Engineer: The surface this minibinder covers is a stretch of strands and loops with a tryptophan-bearing helix beside it. It belongs to a WYL domain-containing protein from Secundilactobacillus.

The target sequence is: METTNLLATIKDAYHHNWVIELKLKRQTQVTGMVNTYFSDGHFYLTHEGDIEQFSLADLETVKVLSEKWWQTAAES

The starting binder is: SKEKKREIRKLKREIGEAIRMIIRSIKKFPKYFKKLIAAIKAGTEEGKKEAEKLIAALIGIANIITAFYNRLQELIQELKEVLAQ

Predicted structure:
Amino acid sequence: METTNLLATIKDAYHHNWVIELKLKRQTQVTGMVNTYFSDGHFYLTHEGDIEQFSLADLETVKVLSEKWWQTAAES
Amino acid sequence: SKEKKREIRKLKREIGEAIRMIIRSIKKFPKYFKKLIAAIKAGTEEGKKEAEKLIAALIGIANIITAFYNRLQELIQELKEVLAQ
Repeated sequence: METTNLLATIKDAYHHNWVIELKLKRQTQVTGMVNTYFSDGHFYLTHEGDIEQFSLADLETVKVLSEKWWQTAAES
Repeated sequence: SKEKKREIRKLKREIGEAIRMIIRSIKKFPKYFKKLIAAIKAGTEEGKKEAEKLIAALIGIANIITAFYNRLQELIQELKEVLAQ
């Protein structure tokens, strides 16, 4: 599906503090929470306070790992 | 009861995790604030754009800390209710 679905998931994760997994087109996987997003298709992902920038154009998929951040790696 | 004890231990554990997440996020504030100051001091258009993104990042950290804190308050209330049973 197109970037519209990816963007909707990023926005939902931002507003609800979901933990998500990004699969990049380069086959790298990154996990974190959405720190902020921008209208130009960029967004920031944070993990334990560190922030990394991504572009929707670089994403293959976005997967919601947990809607409750306190139940992540120890519970999955 | 054993079920009540398990729930109390789980709630205490979750409270500890929330506190640890808040502390980790606060500890990262100086790192990004220093980057913001450096971007401003560069005096370039690239530095200005970097500064705007770093301001958004700092606000994002604060918003996430607020979410952690709100959840912490919910957990404390839940623990009080279990203890009152």

How do they meet?

Analyst: The binder's second helix lies across the target's strands, while its first reaches the region around target Asp50. Both touch target Trp69. All structures and changes in binding here are computed predictions, not observations. Each round is compared with the reference, meaning the best design so far.

Engineer: What happens with Ile64→Pro/Phe68→Leu, in the binder's second helix?

Analyst: Ile64 rests on the target's Met33, Asn35 and Thr46, and Phe68 on its Met33 and Trp69. The variant ranks far worse, with no reliable placement on the target. Proline probably disrupts the helix, though its effect cannot be separated from leucine's.

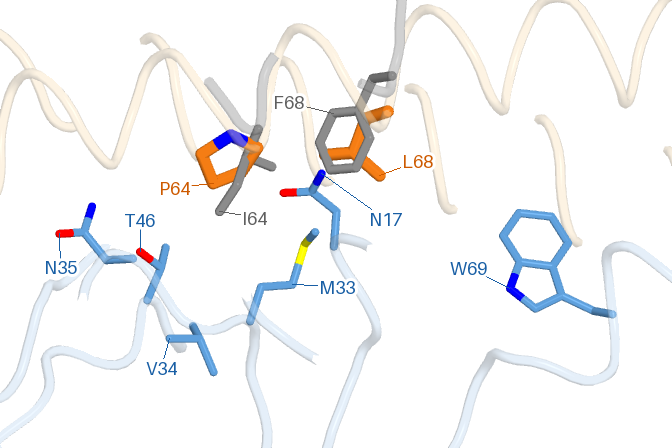
Ile64→Pro/Phe68→Leu near target Met33, Asn35, Thr46 and Trp69, with old side chains gray, new ones orange and target residues blue. Only one of the repeated predictions is pictured each time, with dashes for its possible hydrogen bonds; the text counts only contacts that most of the models share.

Engineer: And Glu14→Ile/Lys53→Glu, one in each helix?

Analyst: Glu14 only grazes target Trp70 and Gln71, as Lys53 does target Tyr44 and Gln53. This pair ranks better and becomes the reference. Ile14 meets the target's Ala74, while Glu53 lies against its Phe38 and hydrogen-bonds to its His42 and Tyr44. A carboxylate suits those donors, which may explain the gain, but neither edit is isolated.

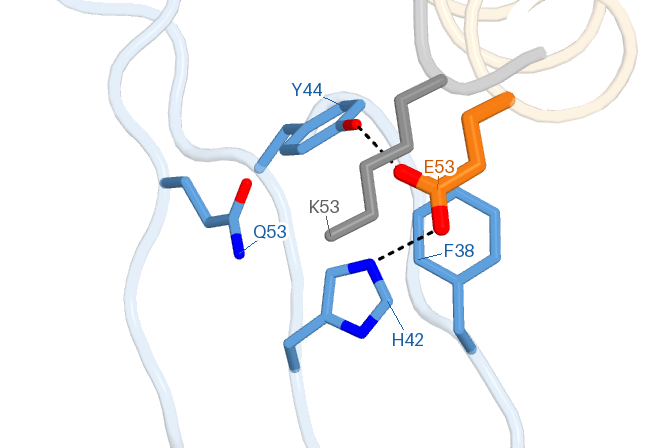
Lys53→Glu among target Phe38, His42, Tyr44 and Gln53.

Engineer: How does Tyr32→Leu/Phe68→His fare?

Analyst: Tyr32, in the first helix, hydrogen-bonds to the target's Asp50 and covers its Ile51, while Phe68 spans target Met33 and Trp69. The result ranks far worse. His68 keeps both neighbours, but Leu32 hardly reaches Ile51, and binder Lys31 loses its salt bridge to Asp50. The cost could come from those losses or from putting a polar ring on a greasy patch.

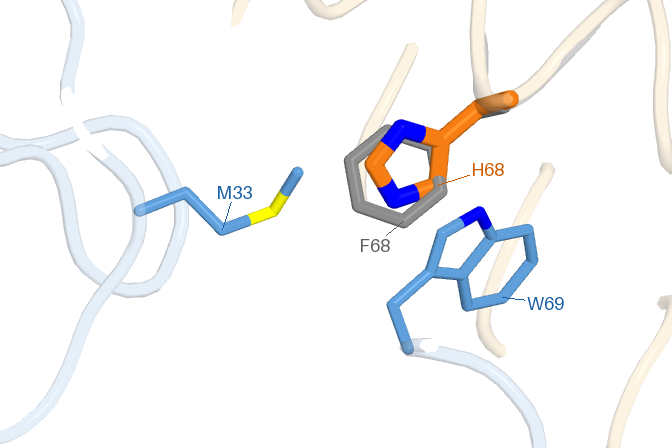
Phe68→His beside target Met33 and Trp69.

Engineer: What about Gly60→Leu/Arg71→Val, in the second helix?

Analyst: Gly60 just brushes target Asn35, and Arg71 lies along target Trp69 and Trp70. This ranks far worse, and no dependable complex is predicted. Leucine may crowd a close approach, or valine may be too short to cover the tryptophans.

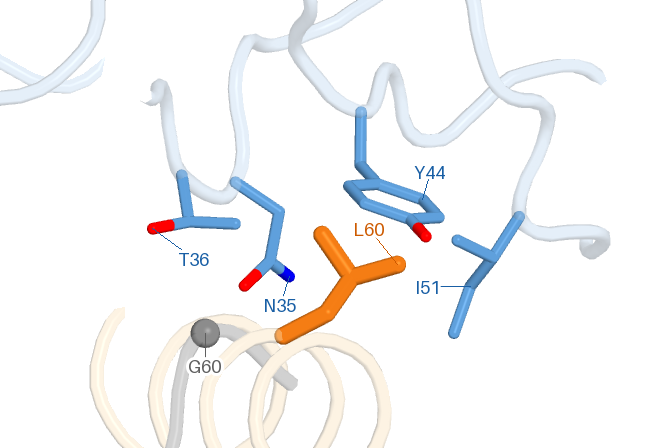
Gly60→Leu near target Asn35, Thr36, Tyr44 and Ile51.

Engineer: And Ala57→Ile alone?

Analyst: Ala57, in the second helix, touches target Tyr44, and its backbone hydrogen-bonds to target Asn35. Isoleucine ranks better and is carried forward. Both contacts persist, and binder Glu53 now nestles against target His42 and Tyr44, although binder Lys31 and Tyr32 lose their bonds to target Asp50. The larger side chain probably fills the space by Tyr44 more fully.

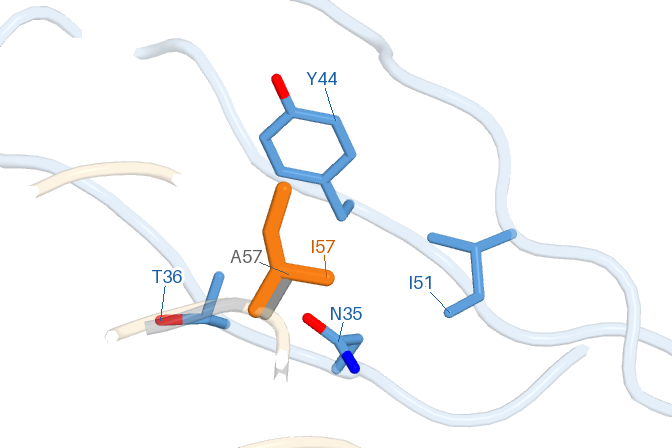
Ala57→Ile with target Asn35, Thr36, Tyr44 and Ile51.

Engineer: What does Glu17→Ala do?

Analyst: Glu17, in the first helix, leans on target Ala73. The ranking is about the same, so the reference stays. Alanine scarcely reaches Ala73, suggesting that this contact contributes little.

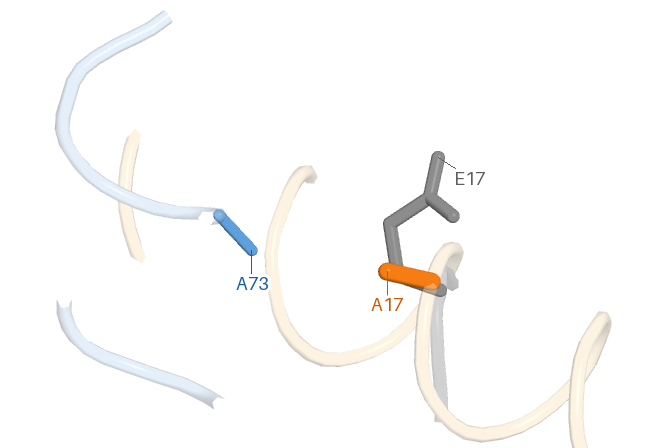
Glu17→Ala next to target Ala73.

Engineer: How about Gly60→Lys?

Analyst: Gly60 still has only a glancing contact with target Asn35. Lysine ranks far worse, leaving the binder without a credible docked position. Together with the leucine round, this suggests that the helix passes too close to the target for a large side chain.

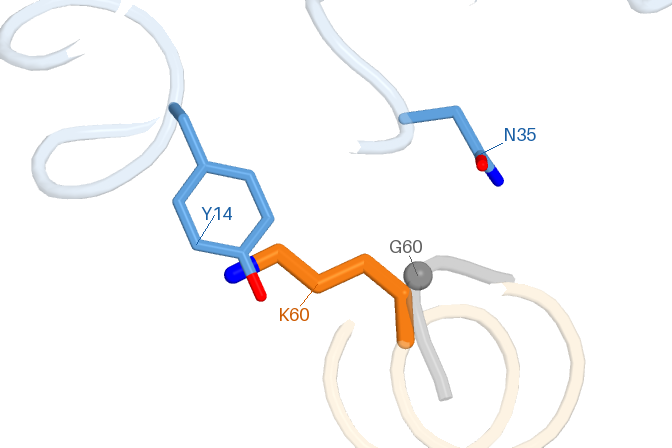
Gly60→Lys laid onto the earlier design's pose, near target Tyr14 and Asn35.

Engineer: And Ile14→Gln/Phe68→Tyr?

Analyst: Ile14 now touches target Trp69, Trp70 and Ala74, and Phe68 bridges target Met33 and Trp69. The pair ranks about level and is not kept. Gln14 has no lasting partner and Tyr68 retains only Met33, while binder Ile64 gains target Thr46. Either the lost contacts matter little or the changes offset each other.

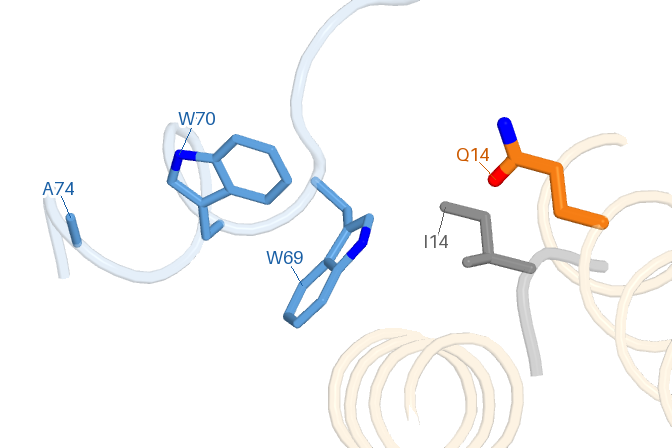
Ile14→Gln near target Trp69, Trp70 and Ala74.

Engineer: What comes of Phe68→Val?

Analyst: It removes the ring lying on target Met33 and Trp69. The ranking hardly moves, and phenylalanine stays. Valine touches only Trp69, which binder Met21 also picks up, so a smaller hydrophobic group seems sufficient.

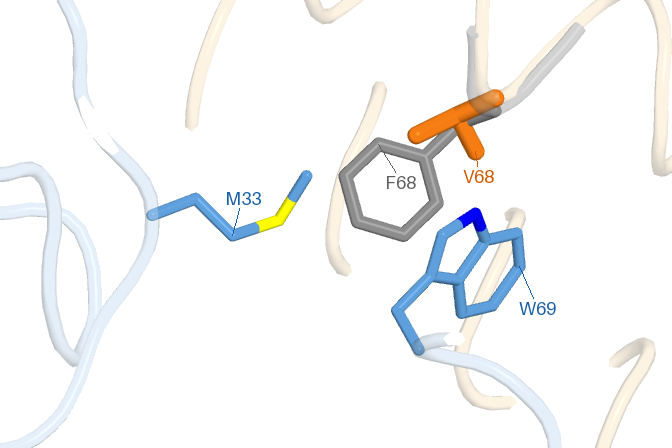
Phe68→Val against target Met33 and Trp69.

Engineer: And Ile14→Glu, restoring the starting residue?

Analyst: Ile14 sits against target Trp69, Trp70 and Ala74. Glutamate ranks better and enters the reference. It makes no stable target contact, so local contacts do not explain the gain. Elsewhere, binder Met21 meets Trp69, and binder Lys28 hydrogen-bonds to target Thr46 and the backbone of target His47, perhaps reflecting a small shift in seating. This also points to Glu53 as the useful half of the earlier pair.

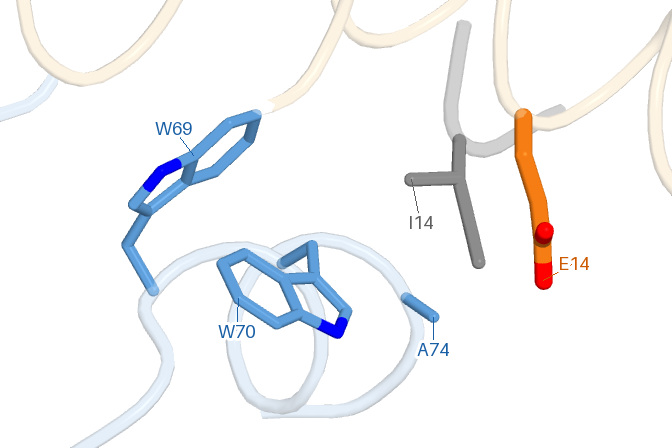
Ile14→Glu near target Trp69, Trp70 and Ala74.

Engineer: What about the charge swap Lys28→Glu/Glu53→Lys?

Analyst: Lys28, in the first helix, has those two hydrogen bonds and touches target Ile51. Glu53 contacts the target's Phe38 and bonds to its His42 and Tyr44. The swap ranks far worse. Glu28 sits near the like charge of target Asp50, and Lys53 keeps only Phe38. Repulsion and lost hydrogen bonds could both contribute.

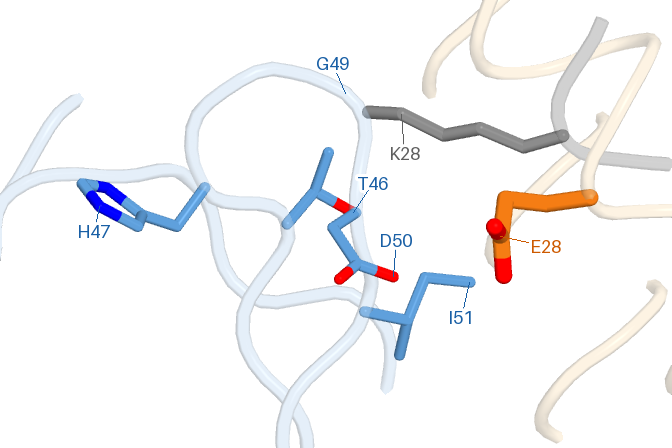
Lys28→Glu beside target Thr46, His47, Asp50 and Ile51.

Engineer: How does Lys28→Leu/Ile64→Lys compare?

Analyst: Lys28 engages target Thr46, His47 and Ile51, while Ile64 rests on target Met33 and Thr46. This round ranks better, and both edits are kept. Leu28 lies over target Gly49, Asp50 and Ile51. Lys64 retains Met33 and hydrogen-bonds to target Asn17 and the backbone of target Val34. Lysine's carbon chain can cover methionine while its tip reaches polar partners, but leucine's packing could equally account for the gain.

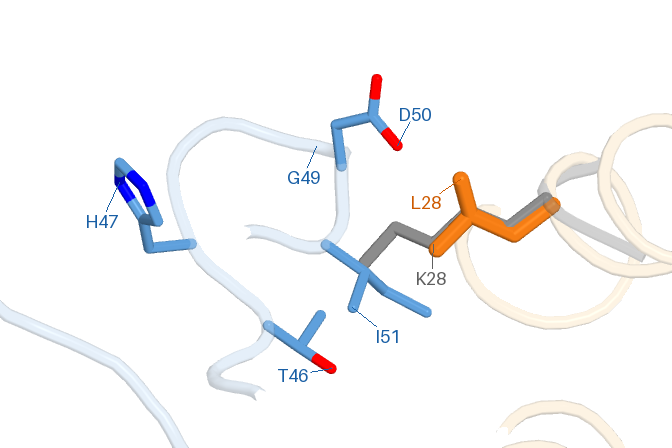
Lys28→Leu with target Thr46, His47, Gly49, Asp50 and Ile51.

Engineer: And Glu14→Thr/Tyr32→Leu?

Analyst: In this reference, Glu14 touches the target's Trp70 and hydrogen-bonds to its Gln71. Tyr32 covers target Ile51, bonding to that residue's backbone and to target Asp50. The variant ranks far worse. Thr14 has no steady partner, and Leu32 only skims Ile51. Both rounds containing Leu32 fall sharply, which casts suspicion on losing the tyrosine, though neither isolates it.

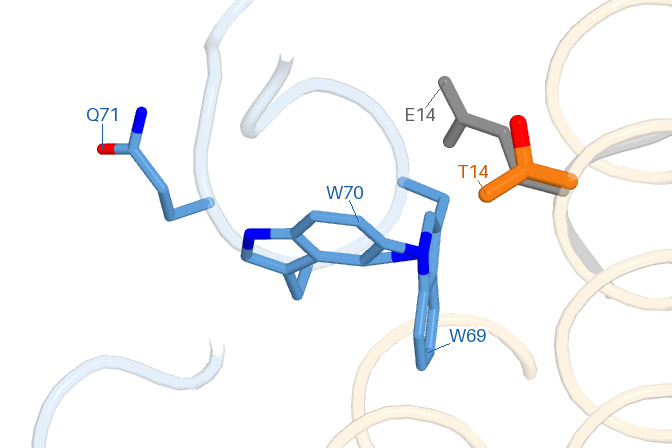
Glu14→Thr near target Trp69, Trp70 and Gln71.

Engineer: What happens with Glu14→Gln/Phe33→Tyr?

Analyst: Glu14 contacts target Trp70 and Gln71, whereas Phe33, also in the first helix, has no regular target contact. They rank about even with the reference, which stands. Gln14 keeps Trp70 and Tyr33 stays out of the interface, so the bond to Gln71 appears dispensable.

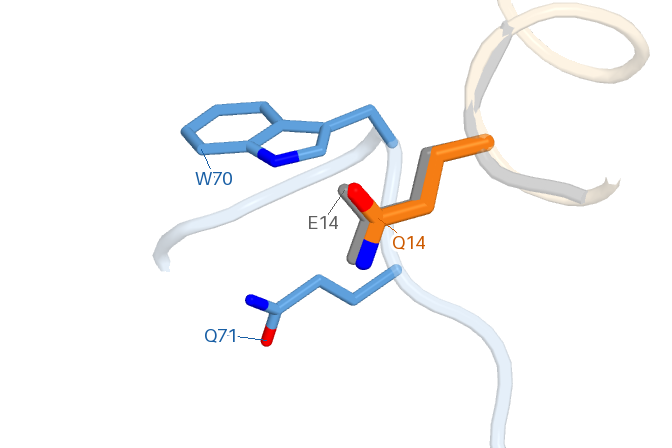
Glu14→Gln beside target Trp70 and Gln71.

Engineer: And Ala56→Val?

Analyst: Ala56, in the second helix, touches target Phe38. The ranking is essentially unchanged, so alanine remains. Valine also reaches target Thr36, where there seems to be room but little to gain.

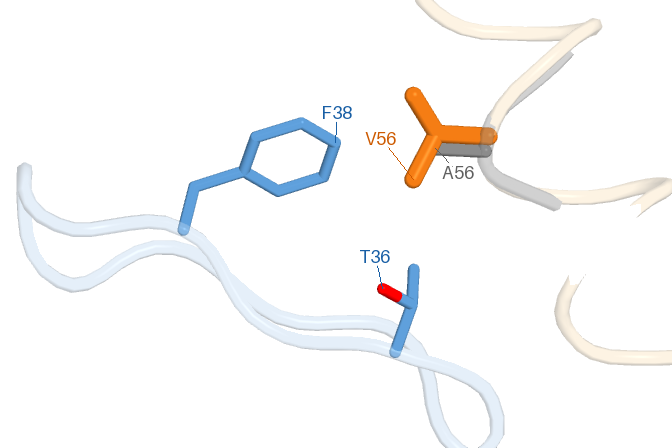
Ala56→Val against target Thr36 and Phe38.

Engineer: What about Ile57→Trp?

Analyst: Ile57 lies on target Tyr44, with its backbone bonded to target Asn35. Tryptophan ranks far worse. Both contacts survive, but binder Tyr32 loses its bond to the backbone of target Ile51, and binder Arg13 leaves target Ala74. The bulky ring may push the binder out of its seat, though the contacts explain so large a drop only partly.

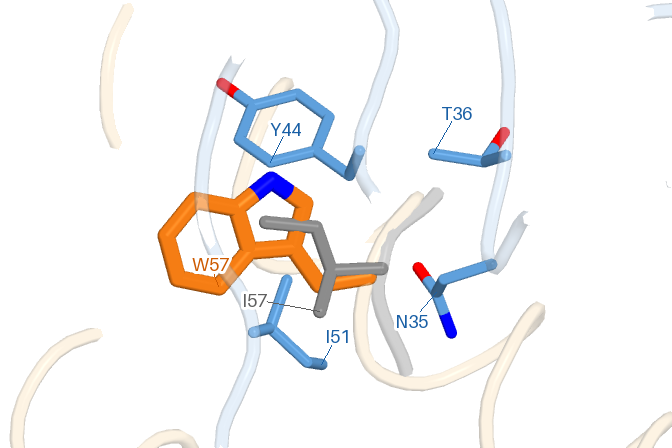
Ile57→Trp among target Asn35, Thr36, Tyr44 and Ile51.

Engineer: Which design comes out best overall?

Analyst: The one carrying Lys28→Leu/Lys53→Glu/Ala57→Ile/Ile64→Lys. It ranks far better than the start, and its interface is predicted with confidence.

Its sequence is: SKEKKREIRKLKREIGEAIRMIIRSIKLFPKYFKKLIAAIKAGTEEGKKEAEELIAILIGIANKITAFYNRLQELIQELKEVLAQ

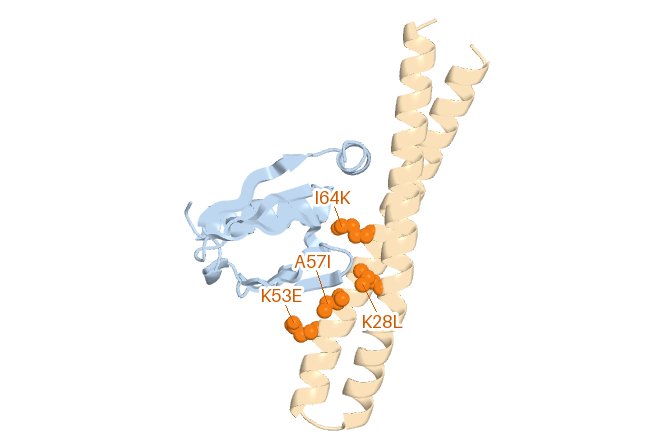
The whole final complex, with the target pale blue, the binder pale orange and side chains that differ from the start as orange spheres.

Engineer: So what does this target want from a binder?

Analyst: Along the strands, the predictions favor glutamate at binder position 53 to accept hydrogen bonds from target His42 and Tyr44, a medium hydrophobic side chain at 57, and glycine at 60 beside target Asn35. They favor Leu28 and Lys64 as a pair, with leucine over target Ile51 and lysine reaching across target Met33 to Asn17. Binder Tyr32 appears worth keeping for both its ring and its hydroxyl.

At the target's tryptophans, the best design uses Met21, Phe68 and Arg71, with valine tolerated at 68. Binder position 14 does better with glutamate than isoleucine and seems to accept glutamine, while 17 tolerates alanine and 56 valine.

The predictions argue most directly against lysine at 60 and tryptophan at 57. From paired edits, and so less certainly, they also discourage proline within the second helix, leucine at 32 or 60, lysine at 53, and a negative charge at 28 next to target Asp50.